An arginine on a strand of D-ribose pyranase from Pseudomonas fluorescens stands out in the site studied here: the starting antibody Fv meets it with two aromatic rings and an aspartate.

Target sequence: MKKTPLLNVALSRLIASLGHGDVVVIGDAGLPVPPGVELIDLALTHGVPDFVSTLKVVLSEMQVESHALAKEIFDKQPTALSTLDELNDEGSLGRRDLLSHEQFKVLSRQARAIVRTGECQPYCNIVLVAGVTF

Starting design: VH: QVQLVQSGAEVKKPGASVKVSCKASGYTFTYYYINWVRQAPGQGLEWMGDIEPYSGRTQYDKKFQGRVTMTRDTSISTAYMELSRLRSDDTAVYYCARGLWIDVPDEDGQVWGQGTTVTVSS VL: DIQMTQSPSFLSASVGDRVTITCRASQGINNKLAWYQQKPEKAPKRLIYAASDLESGVPSRFSGSGSGTEFTLTISSLQPEDFATYYCQQHFNGTLTFGQGTKLEIK

The two are predicted to dock like this:
Amino acid sequence: MKKTPLLNVALSRLIASLGHGDVVVIGDAGLPVPPGVELIDLALTHGVPDFVSTLKVVLSEMQVESHALAKEIFDKQPTALSTLDELNDEGSLGRRDLLSHEQFKVLSRQARAIVRTGECQPYCNIVLVAGVTF
Amino acid sequence: QVQLVQSGAEVKKPGASVKVSCKASGYTFTYYYINWVRQAPGQGLEWMGDIEPYSGRTQYDKKFQGRVTMTRDTSISTAYMELSRLRSDDTAVYYCARGLWIDVPDEDGQVWGQGTTVTVSS
Amino acid sequence: DIQMTQSPSFLSASVGDRVTITCRASQGINNKLAWYQQKPEKAPKRLIYAASDLESGVPSRFSGSGSGTEFTLTISSLQPEDFATYYCQQHFNGTLTFGQGTKLEIK
């Protein structure tokens, strides 16, 4: 059994293979997956796993230099938003970029992988840009 | 339609402070960072820092750390940049701008204020 | 910190010439580079983002290329309105830096 909170084999391989500037997306259950982008589908059922739990597990292993959110999240105010703001204030997410949801989907085409959660609240999607540990 | 309108020119003595305002209109103010960029006469562009209006979180270039304060008032869609302990080499045009970090298509594009001239002289 | 160095600092050229301006980053910045044009007494105007993508309304005679550490702005046939100062700008790794500028003058 691994000592870290990350147990998923596909996520472990993804994170171990990231280079500086590589893009990973964690999305809600409804986020479209562009052609040619690897899907790591964690969704089991409605709300499982939730977006926040998935994000925190990924962040336990991944150095992030910047992130992007769809700006519509501020209108819909999902419960994840307060956690995203706390992580942003701590510096765990690097610089925040705000995009329209359409711009977010364009950026997601560059992802190494999209991690799909069971999250059902709207606009719970994040782009993570890999940083360096040194 | 999308506009950033800055406060007027300032003349200051060394050691004073200046506070420049940048009023946004035509878009949702809290959705976009406001960046501050200055340009001394005959010189290049110099990024000073930015503010996220939703949270008030700021980032400053290390050259200005300790002298610059960036704030905002979301009720009037206005950002502010205050530079303290002014020196003669702070004489410049100060711009506010949004969209400097964006690498995807944006229908409104990048927007700059008209600039505010700050002159520091004894 | 990521430093951006432009060359040349000055360039004299005639209407109709092909012009090339380069920008070098002190470390890899992927494609996180923009090109700006600035005319006297005006705010800068972004021409190119993501190293090679033209902003809406920018004439096709402008093009950008490069990735990593070396980037190029090319104007294929200079027009009178193209005489200006040009800046590159990076925004990689949570930092934002402009190059020192290239002044393009009419010969």
């Amino acid at each position: 059994m691994k000592k870290t909170p990350l147990l998923n084999v596909a996520l472990s391989r993804l994170i171990a293979s990231l280079g500086h500037g590589d893009v990973v997306v964690i999305g809600d259950a409804g986020l479209p997956v562009p052609p040619g982008v690897e899907l790591i589908d964690l969704a089991l059922t409605h709300g499982v796993p939730d977006f926040v739990s998935t994000l925190k597990v990924v962040l336990s292993e991944m150095q992030v230099e910047s992130h992007a959110l769809a700006k519509e999240i501020f209108d819909k105010q999902p419960t994840a938003l307060s956690t995203l703001d706390e992580l942003n204030d701590e510096g765990s997410l690097g610089r925040r970029d705000l995009l329209s949801h359409e711009q977010f989907k364009v950026l997601s085409r560059q992802a190494r992988a999209i991690v799909r959660t069971g999250e059902c609240q709207p606009y719970c999607n994040i782009v993570l840009v890999a940083g360096v540990t040194f | 339609q999308v506009q950033l309108v800055q406060s007027g020119a300032e003349v200051k003595k060394p050691g004073a402070s200046v506070k420049v305002s940048c009023k946004a209109s035509g878009y949702t103010f809290t959705y976009y960072y406001i960046n501050w960029v200055r340009q001394a006469p005959g010189q290049g562009l110099e990024w000073m820092g930015d503010i996220e209006p939703y949270s008030g979180r700021t980032q400053y270039d290390k050259k200005f750390q300790g002298r610059v304060t960036m704030t905002r008032d979301t009720s009037i869609s206005t950002a502010y940049m205050e530079l303290s302990r002014l020196r003669s080499d702070d004489t410049a045009v100060y711009y506010c701008a949004r969209g400097l970090w964006i690498d995807v298509p944006d229908e409104d594009g990048q927007v700059w204020g008209q600039g505010t001239t700050v002159t520091v002289s004894s | 910190d990521i430093q951006m160095t432009q060359s040349p600092s000055f360039l004299s050229a005639s209407v109709g010439d092909r012009v090339t301006i380069t920008c070098r980053a002190s470390q890899g910045i992927n494609n996180k580079l923009a090109w700006y044009q600035q005319k006297p007494e005006k705010a800068p105007k972004r021409l190119i983002y993501a190293a090679s993508d033209l902003e809406s309304g920018v004439p096709s005679r402008f093009s950008g290329s490069g990735s990593g550490t070396e980037f190029t702005l090319t104007i294929s046939s200079l027009q009178p309105e193209d005489f200006a100062t040009y800046y590159c700008q990076q925004h990689f790794n949570g930092t934002l830096t402009f190059g020192q500028g290239t002044k393009l003058e009419i010969k």

All structures and effects on binding come from computation, not from experiment. Heavy-chain and light-chain residues carry the prefixes H: and L:, target residues carry none, and numbering is sequential along each chain.

At the start, H:Y33 and H:W101 lie against that arginine, R95, and H:D50 forms a salt bridge with it. H:Y31 and H:Y32 meet K71, the third heavy-chain loop reaches Q103, and L:F92 rests on H20.

Changing Y to L at position H:31 decreases predicted affinity. The tyrosine lies against K71 and hydrogen-bonds to D75, whereas leucine contacts the hydrophobic F74 and L98. H:Y33 also loses its bond to the R96 backbone, and H:Y54 leaves F74. The new contacts, including a salt bridge from H:E107 to K71, apparently fail to compensate.

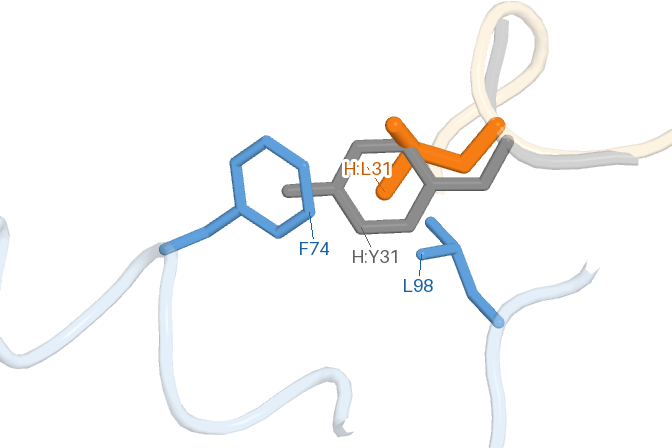
Y to L at position H:31 beside F74 and L98, with the old side chain in gray overlaid on the new pose, the new one in orange and target residues in blue. Only one of the repeated predictions is pictured each time, with dashes for its possible hydrogen bonds; the text counts only contacts that most of the models share.

Combining Y to D at position H:33, Y to F at position H:54 and N to Q at position L:30 gives a large predicted loss. The mutant cannot be placed reliably on the target, so its contacts are unknown. It lacks both the ring that covered R95 and R96 and the hydroxyl that bonded to D85, either of which may matter.

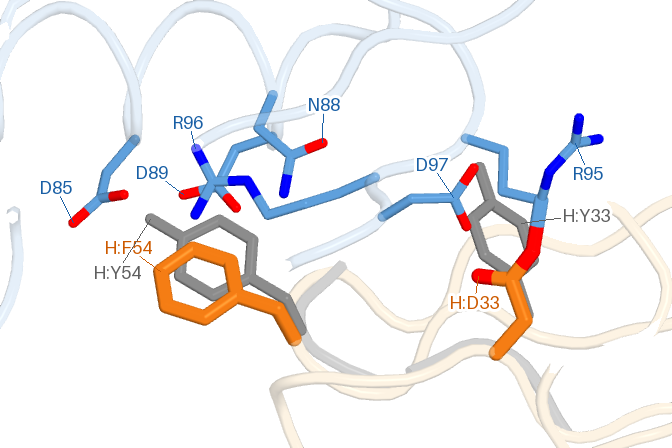
Y to D at position H:33 and Y to F at position H:54, overlaid near D85, R95 and R96.

With Y to K at position H:54 and W to F at position H:101, predicted affinity increases. Lysine replaces the hydrogen bond to D85 with a salt bridge, although it approaches the similarly charged R96. Phenylalanine preserves the contact with R95. H:Y31 gains L98 and gives up D75, while H:Y33 releases R96. The new charge pair is a plausible benefit, but the two mutations cannot be separated. Both are carried forward.

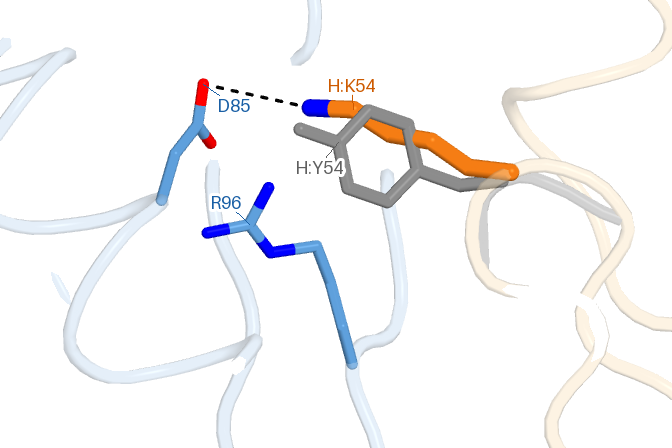
Y to K at position H:54, overlaid with D85 and R96 in view.

A mutant with Y to Q at position H:33, F to Y at position H:101 and P to Y at position H:105 is expected to be a weaker binder than the best design so far. The replacements keep their contacts with R95 and Q103, and salt bridges to D89 and K71 appear elsewhere. However, H:D50 no longer pairs with R95 and L:N93 no longer lies against H20, which may account for the decline.

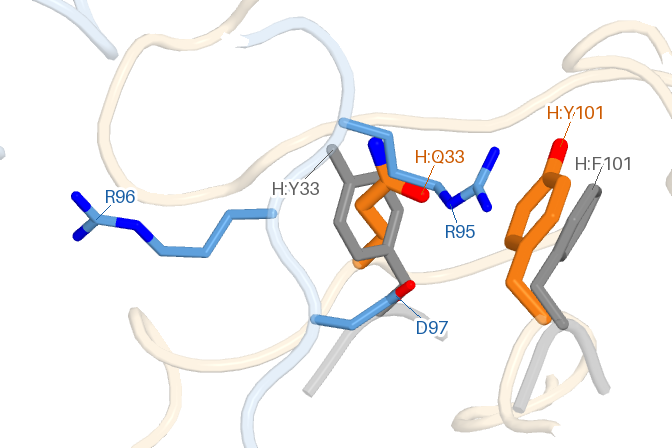
F to Y at position H:101 and Y to Q at position H:33, with R95, R96 and D97.

Pairing Y to D at position H:31 with N to G at position L:93 leaves predicted affinity about the same. Aspartate keeps L98 but gives up K71 and F74, and glycine cannot make the asparagine's hydrogen bond to H20. New salt bridges, from H:K54 to D89 and H:D108 to K71, may offset these losses. Neither mutation is kept.

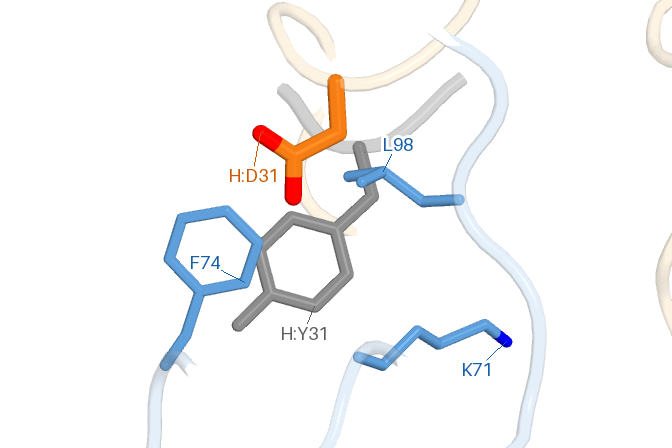
Y to D at position H:31, with K71, F74 and L98.

Changing K to R at position L:32 produces a large predicted gain. The lysine only grazes Q110, whereas arginine hydrogen-bonds to the backbone of G21. Nearby, L:N31 gains a bond to Q110 and L:F92 settles against G21. Because the charge is unchanged, the benefit probably comes from the reach and hydrogen-bonding geometry of the guanidinium group. This mutant becomes the best design so far.

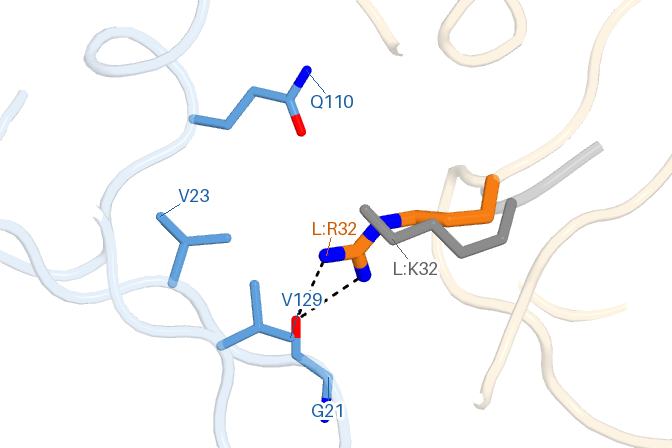
K to R at position L:32, with G21, V23, Q110 and V129.

Replacing the smallest residue with an aromatic one, G to F at position H:99, decreases predicted affinity. Glycine has no lasting contact with the target, and the ring only brushes R95. Contacts form with R96, N88 and D89, but H:Y31 and H:Y32 lose K71 and H:V104 loses V106. The added bulk seems to disturb the neighbouring loops.

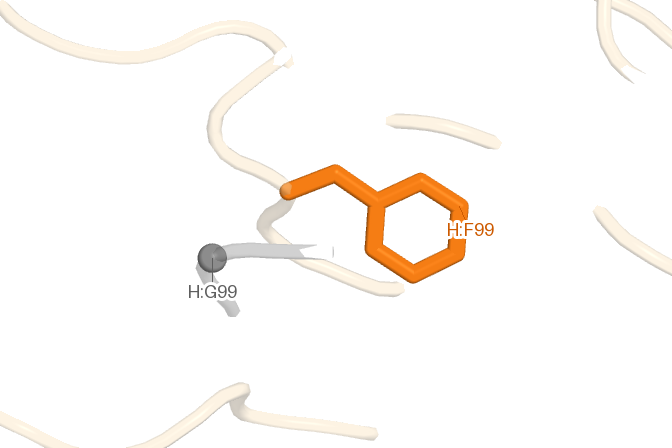
G to F at position H:99, with no target residue near enough to be drawn.

Together, D to K at position H:103, N to S at position L:30 and R to L at position L:32 cause a large predicted loss. Lysine reaches V129, where the aspartate made little contact with the target. Serine and leucine, however, lose the hydrogen bonds to the backbones of H20 and G21, and the heavy chain loses contacts with K71 and Q103. Given its isolated effect earlier, removing L:R32 is a likely contributor.

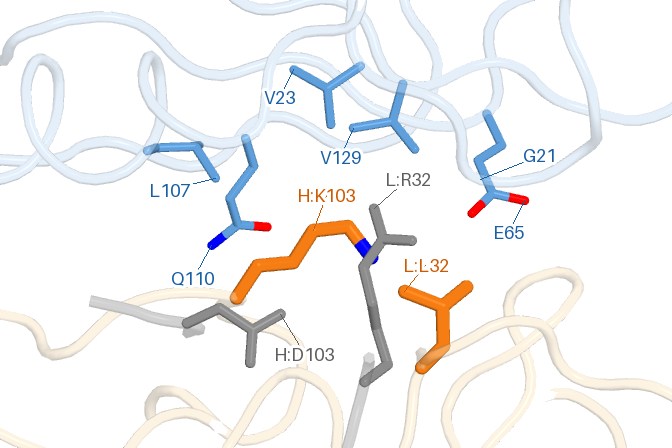
D to K at position H:103 and R to L at position L:32, with G21, E65, Q110 and V129.

The combination of G to T at position H:99, F to W at position H:101 and N to G at position L:93 is expected to bind more weakly. Tryptophan keeps R95, adds S66 and bonds through its backbone to D97, which threonine only skims. Against this, glycine gives up the bond to H20. As with phenylalanine at H:99, contacts with K71 and V106 disappear, suggesting that a side chain there is poorly accommodated.

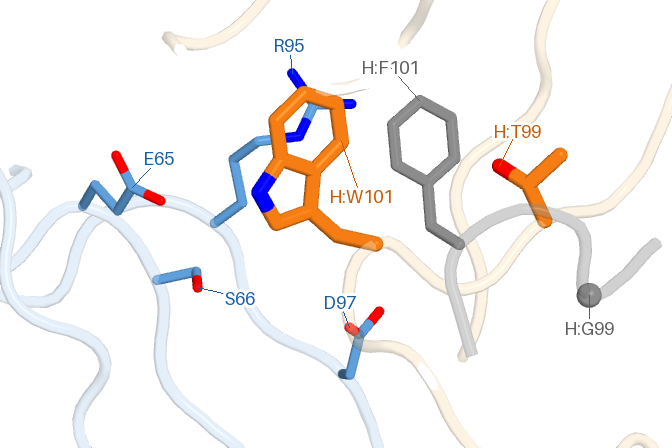
F to W at position H:101 and G to T at position H:99, with E65, S66, R95 and D97.

Changing I to M at position H:102 has no clear effect on predicted affinity. Isoleucine lies at the edge of contact with L99, and methionine is similarly loose near L98, L99 and Q103. Neither appears to contribute much, and isoleucine stays.

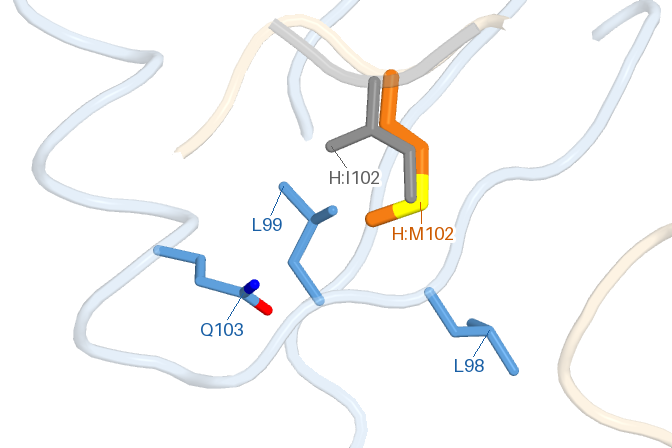
I to M at position H:102, with L98, L99 and Q103.

With Y to L at position H:31, P to E at position H:105 and N to S at position L:30, predicted affinity decreases sharply. Leucine holds F74 and L98 but not K71. Glutamate loses the proline's contact with V106 and its backbone bond to Q103, while serine loses the bond to H20. The antibody also shifts on the target, perhaps because separate parts of the interface loosen at once.

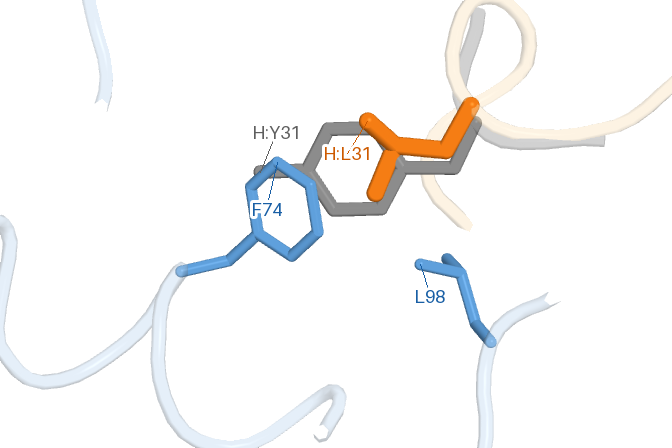
Y to L at position H:31, overlaid on this mutant's pose beside F74 and L98.

A mutant carrying Y to D at position H:31, E to Q at position H:107 and F to Y at position L:92 is expected to be a much weaker binder. Beforehand, H:Y31 covers K71, F74 and L98, H:E107 engages S100 and Q103, and L:F92 rests on H20 and G21. No dependable arrangement emerges afterwards, so the contacts cannot identify the cause.

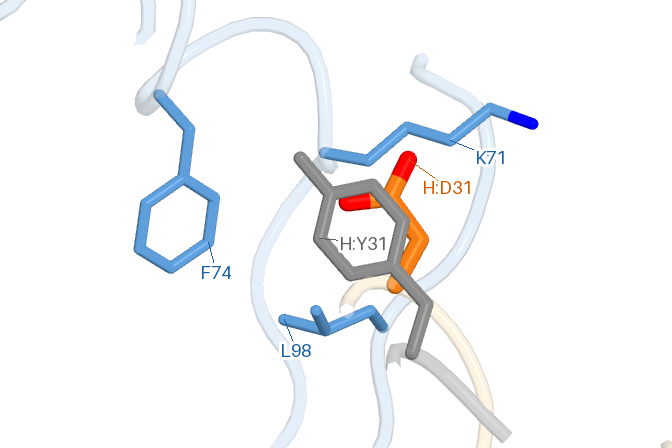
Y to D at position H:31 in this mutant, with K71, F74 and L98.

After a change of Y to Q at position H:32, predicted affinity is essentially unchanged. Glutamine exchanges the hydrogen bond to K71 for one to the L98 backbone, and H:D108 pairs with K71 instead. These and other rearrangements appear to balance, and the tyrosine is retained.

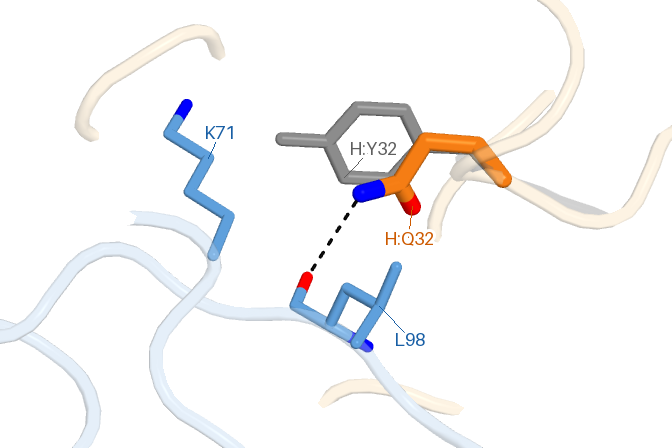
Y to Q at position H:32, with K71 and L98.

Introducing F to R at position H:101, N to H at position L:31 and G to N at position L:94 yields a predicted gain. Histidine keeps the hydrogen bond to Q110 and also lies against it. Where glycine made no stable contact, asparagine bonds to the E65 backbone and touches R95, which gains a bond from H:Q59. Arginine stays against R95 despite their shared charge. Guanidinium groups can stack, but whether this one helps or is merely tolerated is unresolved. All three mutations are kept.

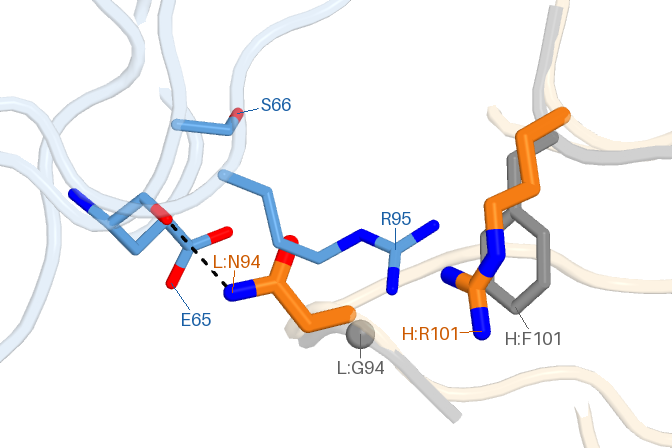
F to R at position H:101 and G to N at position L:94, with E65, S66 and R95.

Changing F to S at position L:92 results in a predicted loss. The ring rests on H20, while serine has no persistent partner. L:N30 and L:N93 also lose contacts with H20, suggesting that phenylalanine helps organise this patch. New heavy-chain salt bridges to D97 and K71 apparently do not make up the difference.

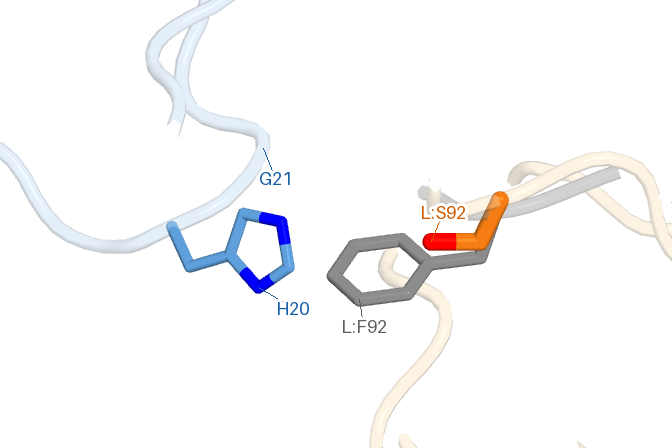
F to S at position L:92, with H20 and G21.

The best design overall differs from the start by Y to K at position H:54, W to R at position H:101, N to H at position L:31, K to R at position L:32 and G to N at position L:94. Its interface is modelled with confidence, and it is expected to be a much stronger binder than the starting antibody.

Final design: VH: QVQLVQSGAEVKKPGASVKVSCKASGYTFTYYYINWVRQAPGQGLEWMGDIEPKSGRTQYDKKFQGRVTMTRDTSISTAYMELSRLRSDDTAVYYCARGLRIDVPDEDGQVWGQGTTVTVSS VL: DIQMTQSPSFLSASVGDRVTITCRASQGINHRLAWYQQKPEKAPKRLIYAASDLESGVPSRFSGSGSGTEFTLTISSLQPEDFATYYCQQHFNNTLTFGQGTKLEIK

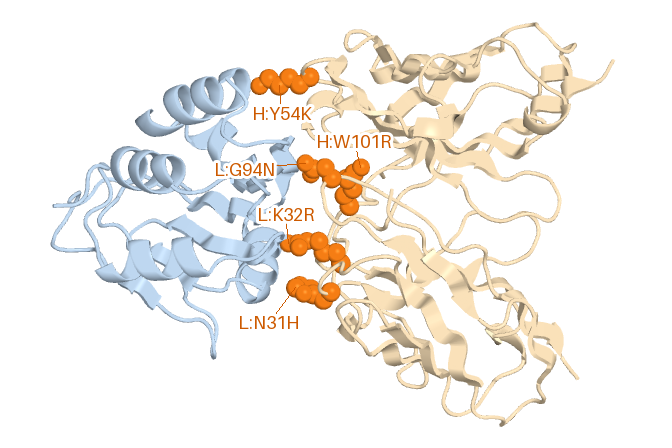
The final complex, with the target in pale blue, the binder in pale orange and side chains that differ from the start as orange spheres.

The predictions favor a binder that grips H20 and G21 while surrounding R95. The clearest evidence supports arginine at L:32, bonding to the G21 backbone, and phenylalanine at L:92 against H20, accompanied by hydrogen-bonding asparagines at L:30 and L:93. Around R95, the favored arrangement has an aromatic ring at H:33, an acid at H:50, amides at H:59 and L:94, and a large side chain with a flat group at H:101. H:Y31 covers K71, F74 and L98, while the nonpolar H:V104 and H:P105 and the acidic H:E107 meet the helix bearing Q103. H:K54, H:R101, L:H31 and L:N94 are supported only in combinations.

The predictions argue against adding a side chain at H:99, placing leucine at H:31, or shortening the residues that reach the G21 backbone and cover H20 from L:32 and L:92. Extra salt bridges are a poor guide by themselves, since several mutants acquire them without any increase in predicted affinity.